Target, a tetratricopeptide repeat domain protein from Alcanivorax: MSADDLGHIATLVRAAKRFPSHRRCLLGRALRIAQQALSCNAENHLAIRWLGVIWWQLGERRRGRALLYAAEVKALRGVS
Starting binder, a 75-residue minibinder: MSKKLQKKLDAAADLVVEVEDEETQDIMFNFLTDQFDEPGGSVESFRKALKELKEEHPDHPSLKKLIEKILKLVQ

Backbone model:
């Protein structure tokens, strides 16, 4: 479930780089999947990392950077 | 990559972007991005790879139908 969603997010982000006419649509779909994954598990640091990546690519660098830091903090607490 | 192949890949992406089934869309966008990144790719190799992908997933009717639609579109 979570792993399938993360794989699909990665696929959409990669596709957005290759098919720029669909960039906003693909990043938007990836964003919604990541948000849904986070609503199911607020501690899902991989979903938070993807949100950071997606917002960064949408031009929201400050929001993206903040999310990447938050994901790193959660990963250190959860993985180790 | 040639302009002709790029146009075919873009046309295929237009179809895949509207797919509701996430598994089908995942498989197809992974495939299309791999084809985009394939050095020396051609329309012929793209069509051959599409046919091979269809055979790799014999029990996947949604994917099969999409591949057949793409094959007709990029003839």
């Amino acid at each position: 479930m979570s792993a399938d969603d993360l794989g699909h997010i990665a696929t959409l982000v990669r596709a957005a780089k290759r098919f720029p006419s669909h960039r906003r649509c693909l990043l938007g779909r990836a964003l919604r999947i990541a948000q849904q994954a986070l609503s199911c598990n607020a501690e899902n640091h991989l979903a938070i990392r993807w949100l950071g990546v997606i917002w960064w690519q949408l031009g929201e660098r400050r929001r993206g950077r903040a999310l990447l830091y938050a994901a790193e903090v959660k990963a250190l607490r959860g993985v180790s | 990559m040639s302009k002709k192949l790029q146009k075919k890949l873009d046309a295929a992406a237009d179809l895949v972007v509207e797919v509701e089934d996430e598994e089908t869309q995942d498989i197809m966008f992974n495939f299309l991005t791999d084809q985009f990144d394939e050095p020396g790719g051609s329309v012929e190799s793209f069509r051959k790879a599409l046919k091979e992908l269809k055979e790799e997933h014999p029990d996947h009717p949604s994917l099969k139908k999409l591949i057949e639609k793409i094959l007709k579109l990029v003839q």

The site on the target is mostly helical: Gly7, His8, Thr11, Leu12, Arg14, Ala15, Arg18, Cys25, Leu26 and Arg29, with Phe19 and His22 in loops. It offers a greasy patch around Phe19, Ala15 and Leu26, bordered by three arginines. The binder meets it mainly with helix 1 and helix 2. Both the structures and the rankings below are computed predictions, and no experiment has checked them.

The starting binder is the first working design. A variant that ranks better replaces it; otherwise the working design stays as it is. Try to guess each answer before reading the solution.

Problem: Take Ala13Ser/Asp37Lys. In the binder, Ala13 on helix 1 packs against target Phe19, and Asp37 on helix 2 forms salt bridges with target Arg14 and Arg18. What happens?

Solution: The variant ranks far worse, and the model no longer places the binder with confidence. Lys37 probably repels the two arginines that Asp37 attracts, though Ala13Ser may contribute.

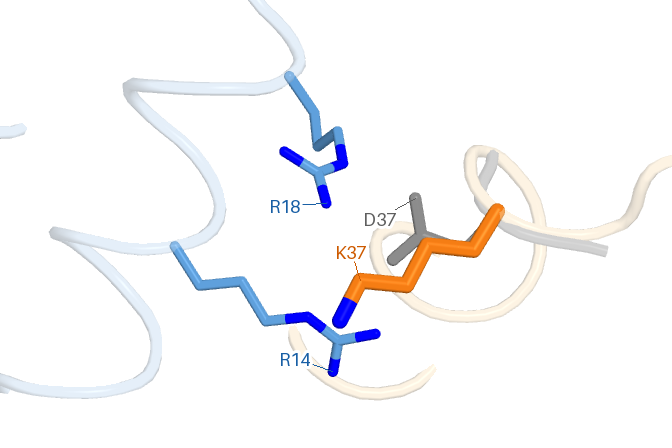
Asp37Lys, with the old side chain in gray, the new one in orange and target Arg14 and Arg18 in blue, laid onto the earlier pose. Dashes in these pictures mark polar contacts in a single prediction; the text counts only contacts that most of the models share.

Problem: Now Ala13Phe/Glu22His/Phe36Ser. Ala13 touches Phe19; Glu22 packs on His8 but sits near the like-charged Asp5; Phe36 packs on Arg18 and Phe19. Does the trio help?

Solution: It is predicted to impair binding severely, with no reliable placement at the site. Phe13 is much larger than alanine and may crowd the contact with Phe19, but the three substitutions cannot be separated.

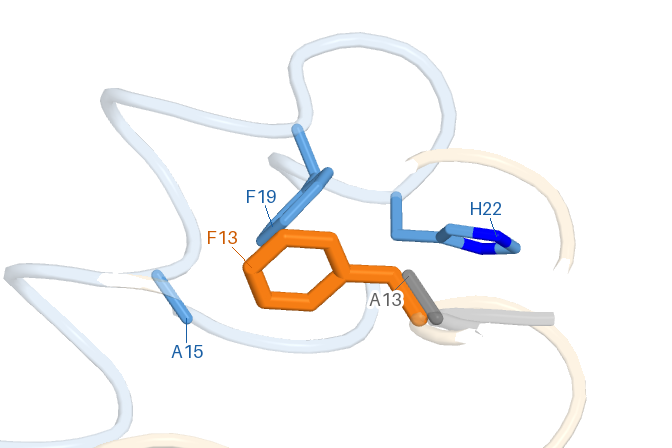
Ala13Phe near target Ala15, Phe19 and His22, laid onto the earlier pose.

Problem: Consider Asp14Glu/Asp26Phe/Asp34Asn. Asp14 hydrogen-bonds to His22, Asp26 hydrogen-bonds to and packs on His8 and Thr11, and Asp34 forms a salt bridge with Arg14. Can these acids be altered together?

Solution: The variant ranks far worse, and its pose cannot be trusted. Three polar contacts are disturbed at once, and nothing here shows which one matters most.

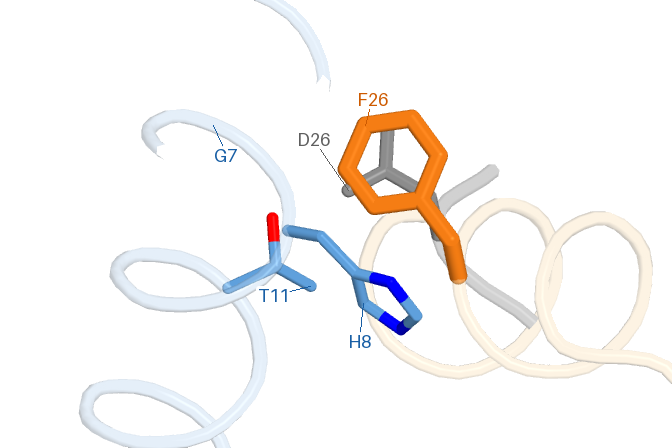
Asp26Phe beside target Gly7, His8 and Thr11.

Problem: Try Glu22Asp/Leu63Val. Glu22 is still the residue that packs on His8 close to Asp5. Leu63, on helix 4, has no steady contact with the target. What does the pair do?

Solution: This variant ranks better and becomes the working design, so both substitutions are carried forward. Asp22 keeps its packing on His8 and gains a salt bridge with Arg29. Asp37 now also packs on Arg18, while Asp26 loses its hydrogen bond to His8 and Phe29 its contact with Leu12. The shorter acid probably suits the spot between Asp5 and Arg29 better, although Leu63Val is not tested apart.

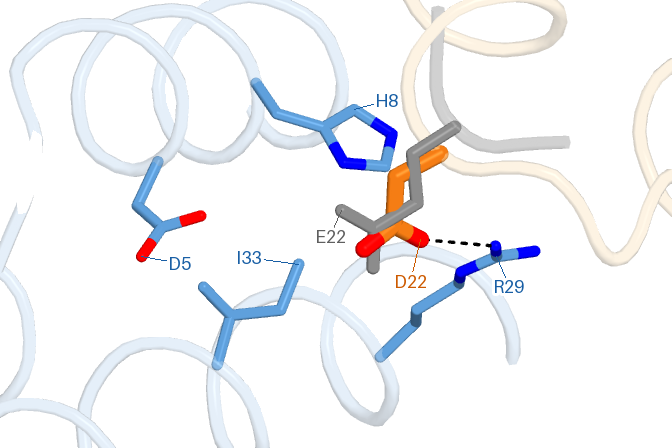
Glu22Asp among target Asp5, His8, Arg29 and Ile33.

Problem: Next, Leu9Arg/Asn30Trp/Asp34Asn. Leu9 only grazes Phe19, Asn30 makes light contact with Thr11 and Arg14, and Asp34 pairs with Arg14. Is there room for change here?

Solution: Predicted binding suffers heavily, and no dependable pose remains. One likely cost is Arg9, which brings a charge to a greasy contact with Phe19; the other two changes could also matter.

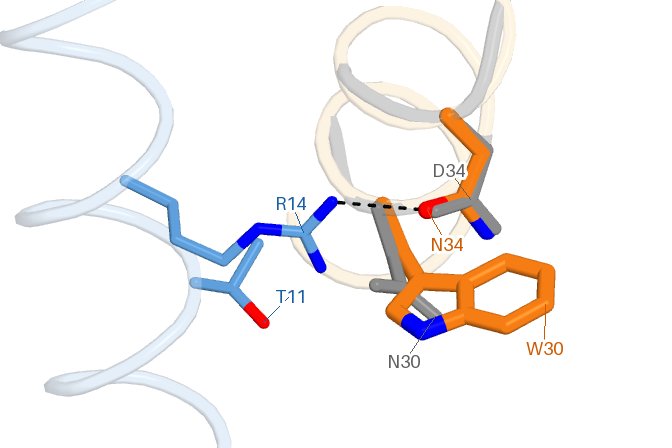
Asn30Trp and Asp34Asn near target Thr11 and Arg14.

Problem: What of Asp22Pro/Phe29Ser/Asp37Phe? Asp22 packs on His8 and pairs with Arg29. Phe29 packs on Ala15, Phe19 and Leu26. Asp37 pairs with Arg14 and Arg18.

Solution: The variant ranks far worse, and the model loses its confidence in the complex. Serine is small and polar, so it probably cannot replace the greasy bulk of Phe29, but two acids vanish as well.

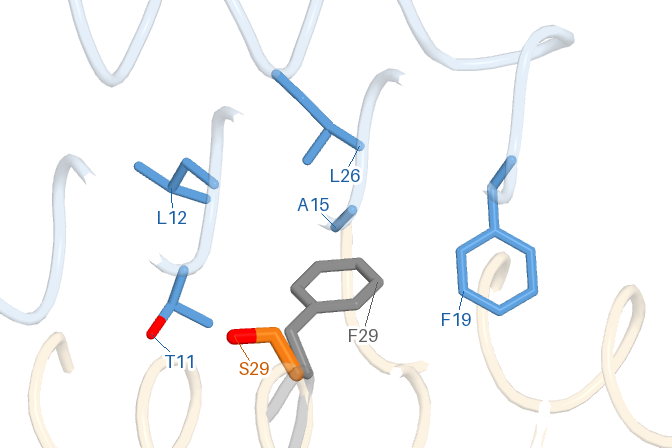
Phe29Ser with target Thr11, Leu12, Ala15, Phe19 and Leu26, laid onto the earlier pose.

Problem: Suppose the substitutions are Ala13Arg/Glu20Ala/Phe29Tyr. Ala13 packs on Phe19, Glu20 hydrogen-bonds to Arg29 through its backbone, and Phe29 sits on Ala15, Phe19 and Leu26. Is tyrosine close enough to phenylalanine?

Solution: As a set, these are predicted to impair binding strongly, and the placement becomes uncertain. Tyr29 adds a polar hydroxyl where the neighbors are greasy, a possible cost, but Arg13 is an equally plausible culprit.

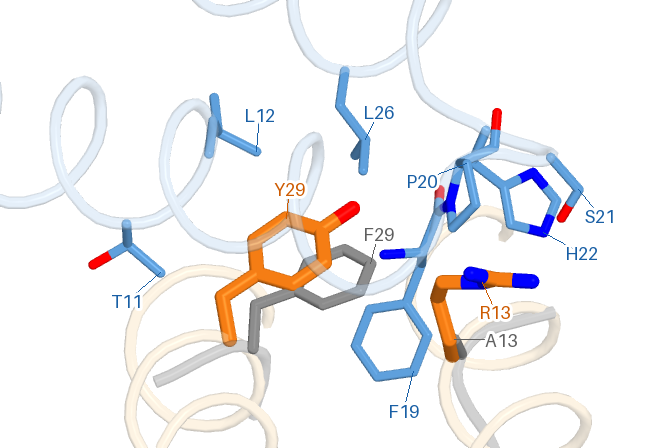
Phe29Tyr and Ala13Arg around target Thr11, Leu12, Phe19, Pro20, Ser21, His22 and Leu26, laid onto the earlier pose.

Problem: Examine Val17Lys/Phe29Ile/Phe36Trp. Val17 packs on His22 and Leu26, Phe29 on Ala15, Phe19 and Leu26, and Phe36 on Arg18 and Phe19. Do these replacements fit?

Solution: The variant ranks far worse, again without a convincing pose. Lys17 probably pays for placing a charge beside Leu26, though the blame may be shared.

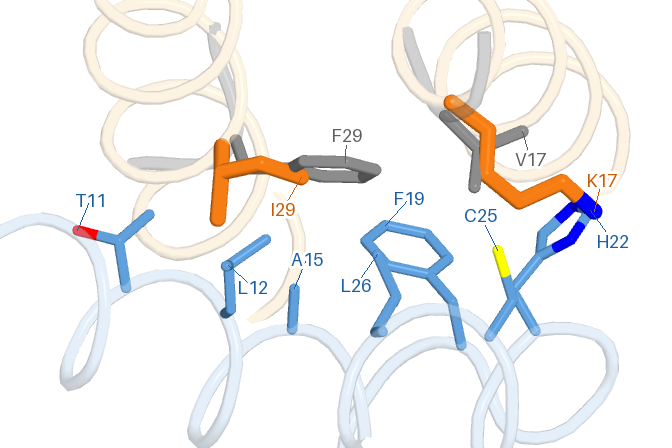
Phe29Ile and Val17Lys near target Thr11, Leu12, Ala15, Phe19, His22, Cys25 and Leu26, laid onto the earlier pose.

Problem: Here the pair is Asp26Arg/Phe36His. Asp26 packs on His8 and hydrogen-bonds to Thr11; Phe36 packs on Arg18 and Phe19. Can both ends of helix 2 change?

Solution: No: the pair ranks far worse, and the binder has no well-defined position. Arg26 reverses the charge beside His8 and Thr11, which may be the problem, but Phe36His is not ruled out.

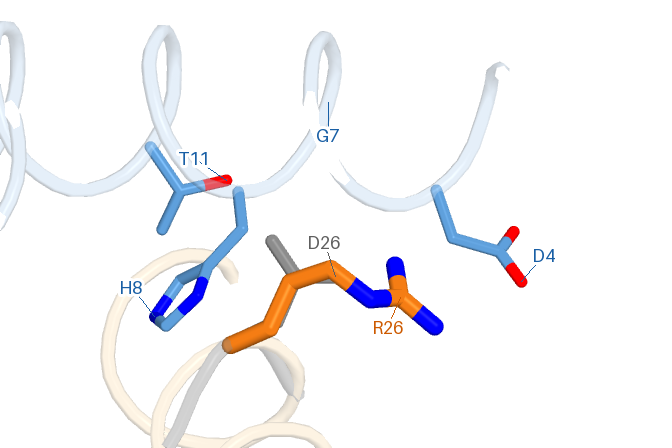
Asp26Arg by target Asp4, Gly7, His8 and Thr11, laid onto the earlier pose.

Problem: Asp22Glu/Asp26Arg/Lys65Ala comes next. Asp22 packs on His8 and pairs with Arg29, Asp26 contacts His8 and Thr11, and Lys65 has no steady target contact. Where does the binder settle?

Solution: Somewhere else, and the variant ranks far worse. In the new pose Glu22 packs on Arg49, while Arg26 packs on Leu68, Tyr69 and Glu72 and forms a salt bridge with Glu72. Arg26 finds an acidic partner there, which may favor the shift, though Asp22Glu changes at the same time.

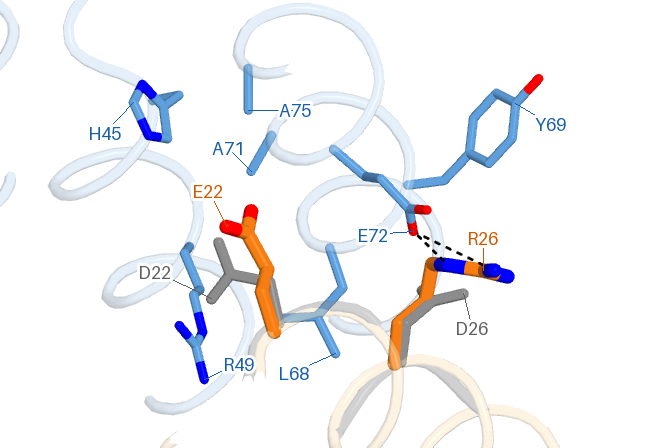
Asp22Glu and Asp26Arg near target His45, Arg49, Leu68, Tyr69, Ala71, Glu72 and Ala75, with the old binder laid onto the new pose.

Problem: Look at Leu9Val/Gln25Arg. Leu9 lightly touches Phe19; Gln25 hydrogen-bonds to His8 and Arg29 and packs on Arg29. Is the pair tolerated?

Solution: It is predicted to impair binding badly, and the model offers no trustworthy complex. Arg25 probably repels Arg29, though trimming Leu9 may also cost something.

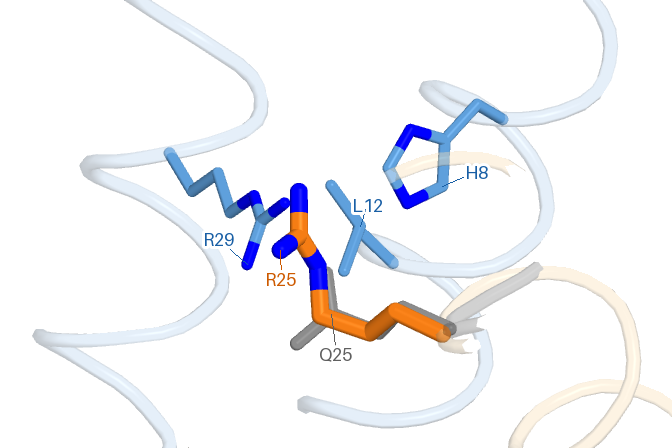
Gln25Arg beside target His8, Leu12 and Arg29, laid onto the earlier pose.

Problem: Consider Gln25Asn/Thr33Val/Phe36His. Gln25 makes the contacts just described. Thr33 hydrogen-bonds to Arg14 and packs on Arg14, Ala15 and Arg18. Phe36 packs on Arg18 and Phe19. What follows?

Solution: The variant ranks better and is the new working design, so all three substitutions are kept. Asn25 hydrogen-bonds to His8 and packs on His8 and Arg29, Val33 keeps all of Thr33's packing, and His36 keeps only Arg18. Phe29 lets go of Phe19, and Asp34 and Asp37 lose their salt bridges with Arg14. Val33 may suit the greasy side of Ala15, but the contacts do not explain the whole gain or show which change brings it.

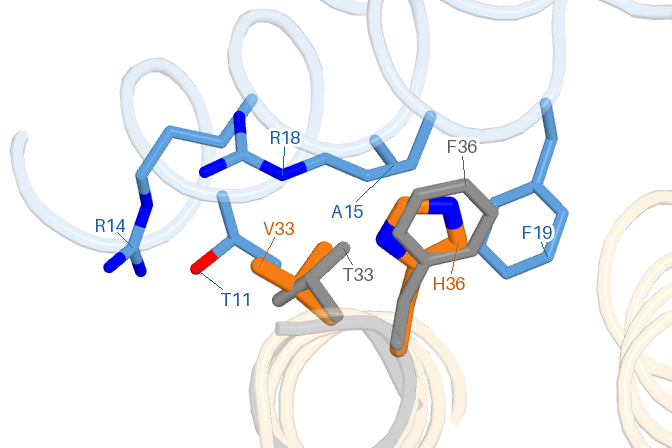
Thr33Val and Phe36His against target Thr11, Arg14, Ala15, Arg18 and Phe19.

Problem: Now Glu20Phe/Asp22Ala. Glu20 bonds to Arg29 through its backbone; Asp22 packs on His8 and pairs with Arg29. Can packing replace polar contacts?

Solution: Not here: the variant ranks worse. Phe20 packs on Arg29 and Ala22 still touches His8, and Asp26 regains a hydrogen bond to His8, but Asn25 loses its own. Ala22 cannot pair with Arg29, a likely part of the loss.

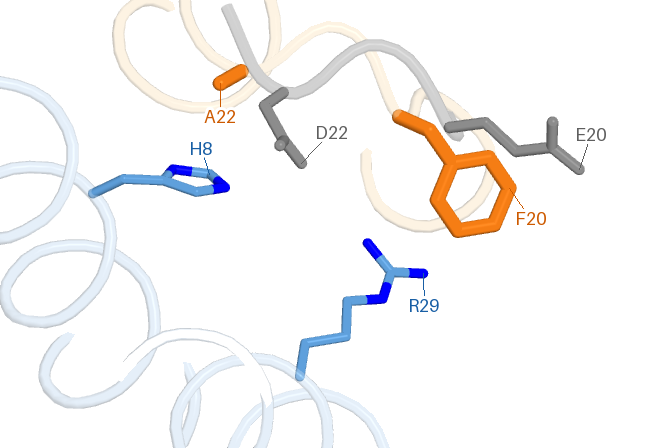
Asp22Ala and Glu20Phe near target His8 and Arg29.

Problem: Glu38Lys/Lys51Glu swaps charges in a loop and on helix 3. Neither old residue has a steady target contact. Does the ranking move?

Solution: It stays about level, and the working design is retained. The new residues make no steady contact either, which probably explains the small effect.

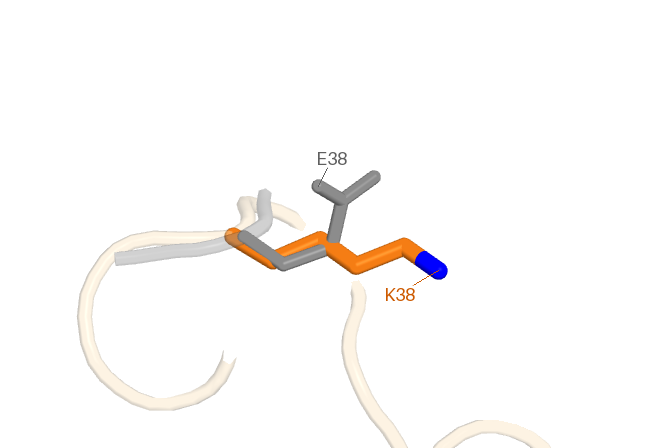
Glu38Lys, with no target residue close enough to be drawn.

Problem: Test Ala13Asn/Asp22Asn. Ala13 packs on Phe19; Asp22 packs on His8 and pairs with Arg29. Will the amides do?

Solution: The variant ranks far worse, even though Asn13 still packs on Phe19 and Asn22 both packs on and hydrogen-bonds to His8. Asn30 gains contacts with Thr11, whereas Asn25 loses its hydrogen bond to His8 and its packing on Arg29. Neutral Asn22 cannot form the salt bridge with Arg29, which may matter, but the contacts do not fully account for so large a drop.

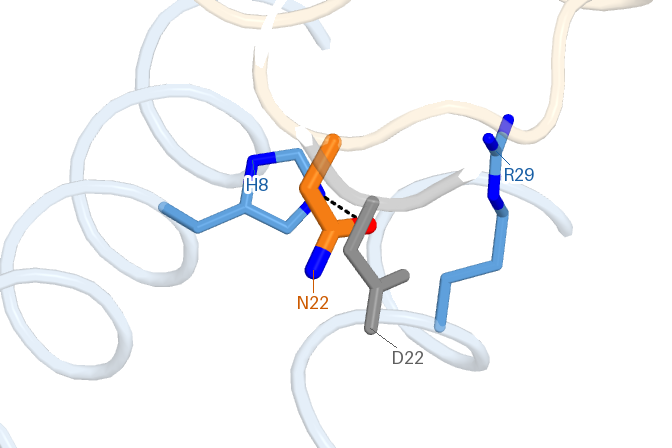
Asp22Asn with target His8 and Arg29.

Problem: What about Asp21Arg/Asp37Pro? Asp21, in the loop before helix 2, lightly touches Arg29. Asp37 forms a salt bridge with Arg18.

Solution: Predicted binding drops sharply, and the pose is no longer dependable. Both changes remove an acid facing an arginine, a probable cost that the pair cannot divide between them.

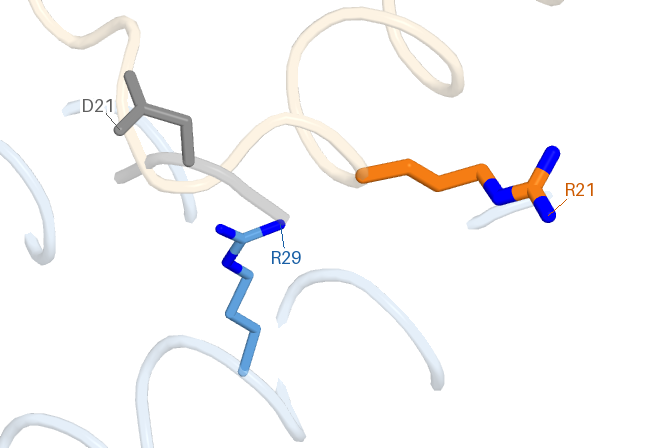
Asp21Arg near target Arg29, laid onto the earlier pose.

Problem: Asp26Tyr/Asp37Glu is next. Asp26 packs on His8 and hydrogen-bonds to Thr11, and Asp37 pairs with Arg18. Gain or loss?

Solution: Neither, to any clear degree: it ranks about the same, so the working design does not change. Tyr26 packs on Gly7, His8 and Thr11, and Glu37 pairs with both Arg14 and Arg18. Asn30 loses its hydrogen bond to Arg14, and Val33 its contact with Arg18. Glu37 keeps the negative charge, which probably helps it stand in for aspartate.

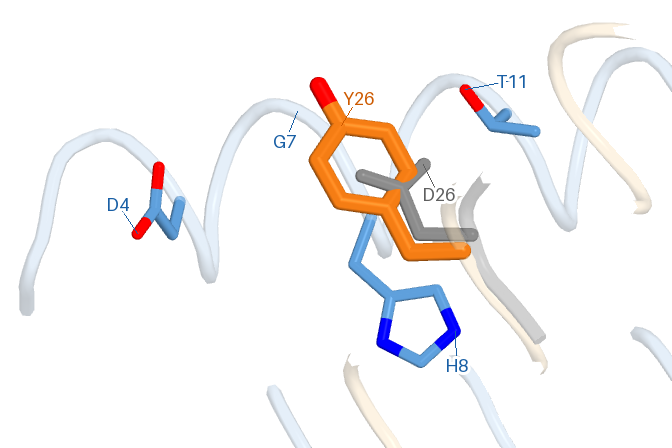
Asp26Tyr by target Asp4, Gly7, His8 and Thr11.

Problem: Keep Asp37Glu but join it to Leu9Glu. Leu9 now packs on Phe19, and Asp37 still pairs with Arg18. Does the set hold?

Solution: It ranks far worse, with no believable placement. Glu9 sets a charge against greasy Phe19, the likelier fault, since Asp37Glu also occurs in a variant that holds level.

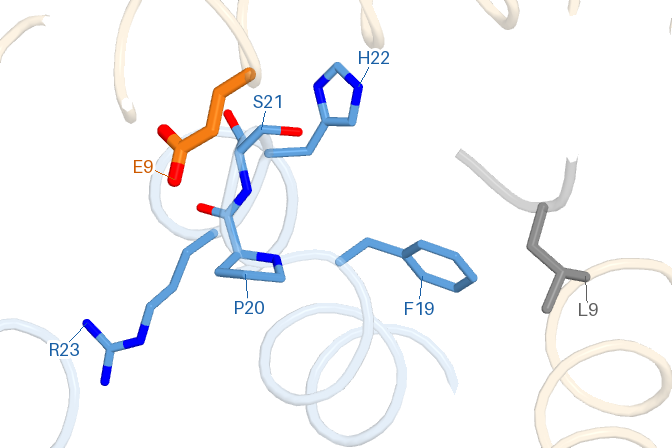
Leu9Glu around target Phe19, Pro20, Ser21, His22 and Arg23, laid onto the earlier pose.

Problem: Finally, Glu20Asn/Leu32Ile/Val33Ala. Glu20 bonds to Arg29 through its backbone, Leu32 packs on Phe19, and Val33 packs on Arg14, Ala15 and Arg18. Are these mild changes harmless?

Solution: Together they rank far worse. None of the three new residues keeps a steady target contact, and the backbone bond from Val19 to Arg29 and the one from Asn25 to His8 go too. Ala33 offers less greasy surface than valine, one possible weakness among three.

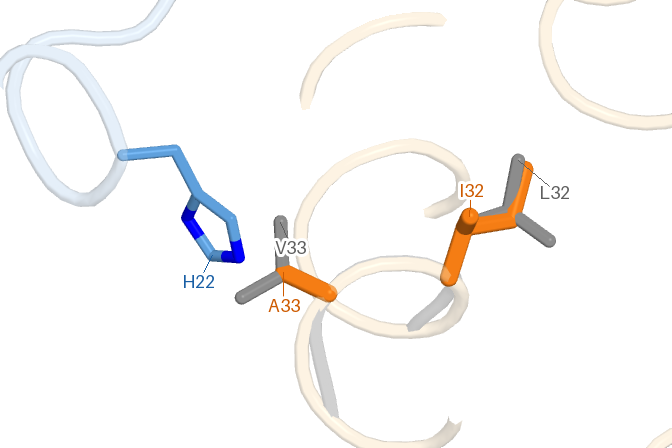
Val33Ala and Leu32Ile near target His22, with the old binder laid onto the new pose.

The best design overall is the one that gains Gln25Asn/Thr33Val/Phe36His on top of Glu22Asp/Leu63Val. It ranks far better than the start, and its predicted interface is confident.

Final binder: MSKKLQKKLDAAADLVVEVEDDETNDIMFNFLVDQHDEPGGSVESFRKALKELKEEHPDHPSVKKLIEKILKLVQ

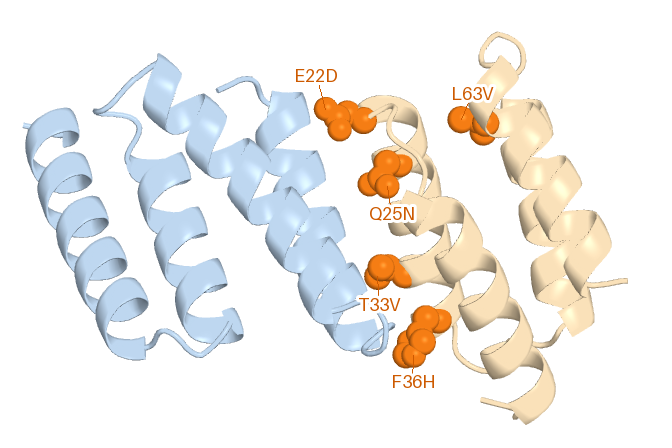
The whole final complex, with the target in pale blue, the binder in pale orange and the side chains that differ from the start as orange spheres.

What does this target want from a binder? Every variant here changes at least two residues, so these lessons are what the predictions favor, not proven rules.

Around Phe19, they favor greasy contacts: Leu9, a small Ala13 and Leu32. Every set that alters one of these ranks far worse. Phe29, over Ala15 and Leu26, looks similarly demanding, as serine, tyrosine and isoleucine all appear in failing sets. Val17 and Val33 extend this surface; avoid a charge at 17, and be wary of trimming 33 to alanine.

Facing the arginines, they favor acids. Asp22 pairs with Arg29, and proline, alanine, asparagine and a return to glutamate all occur in sets that lose ground. Position 37 wants aspartate or perhaps glutamate near Arg18; lysine, phenylalanine and proline appear only in failures. Avoid arginine at 21 and 25, close to Arg29.

Near His8 and Thr11, Asn25 serves well, and position 26 accepts aspartate or, in one level-ranking set, tyrosine. Arginine there fails twice, once with the binder moving elsewhere. His36 is part of the best design but also of one failed set, so its value depends on its company or remains unclear.

Away from the interface, the paired charge swap at 38 and 51 changes little. Effort is better spent on the greasy core and its acidic rim.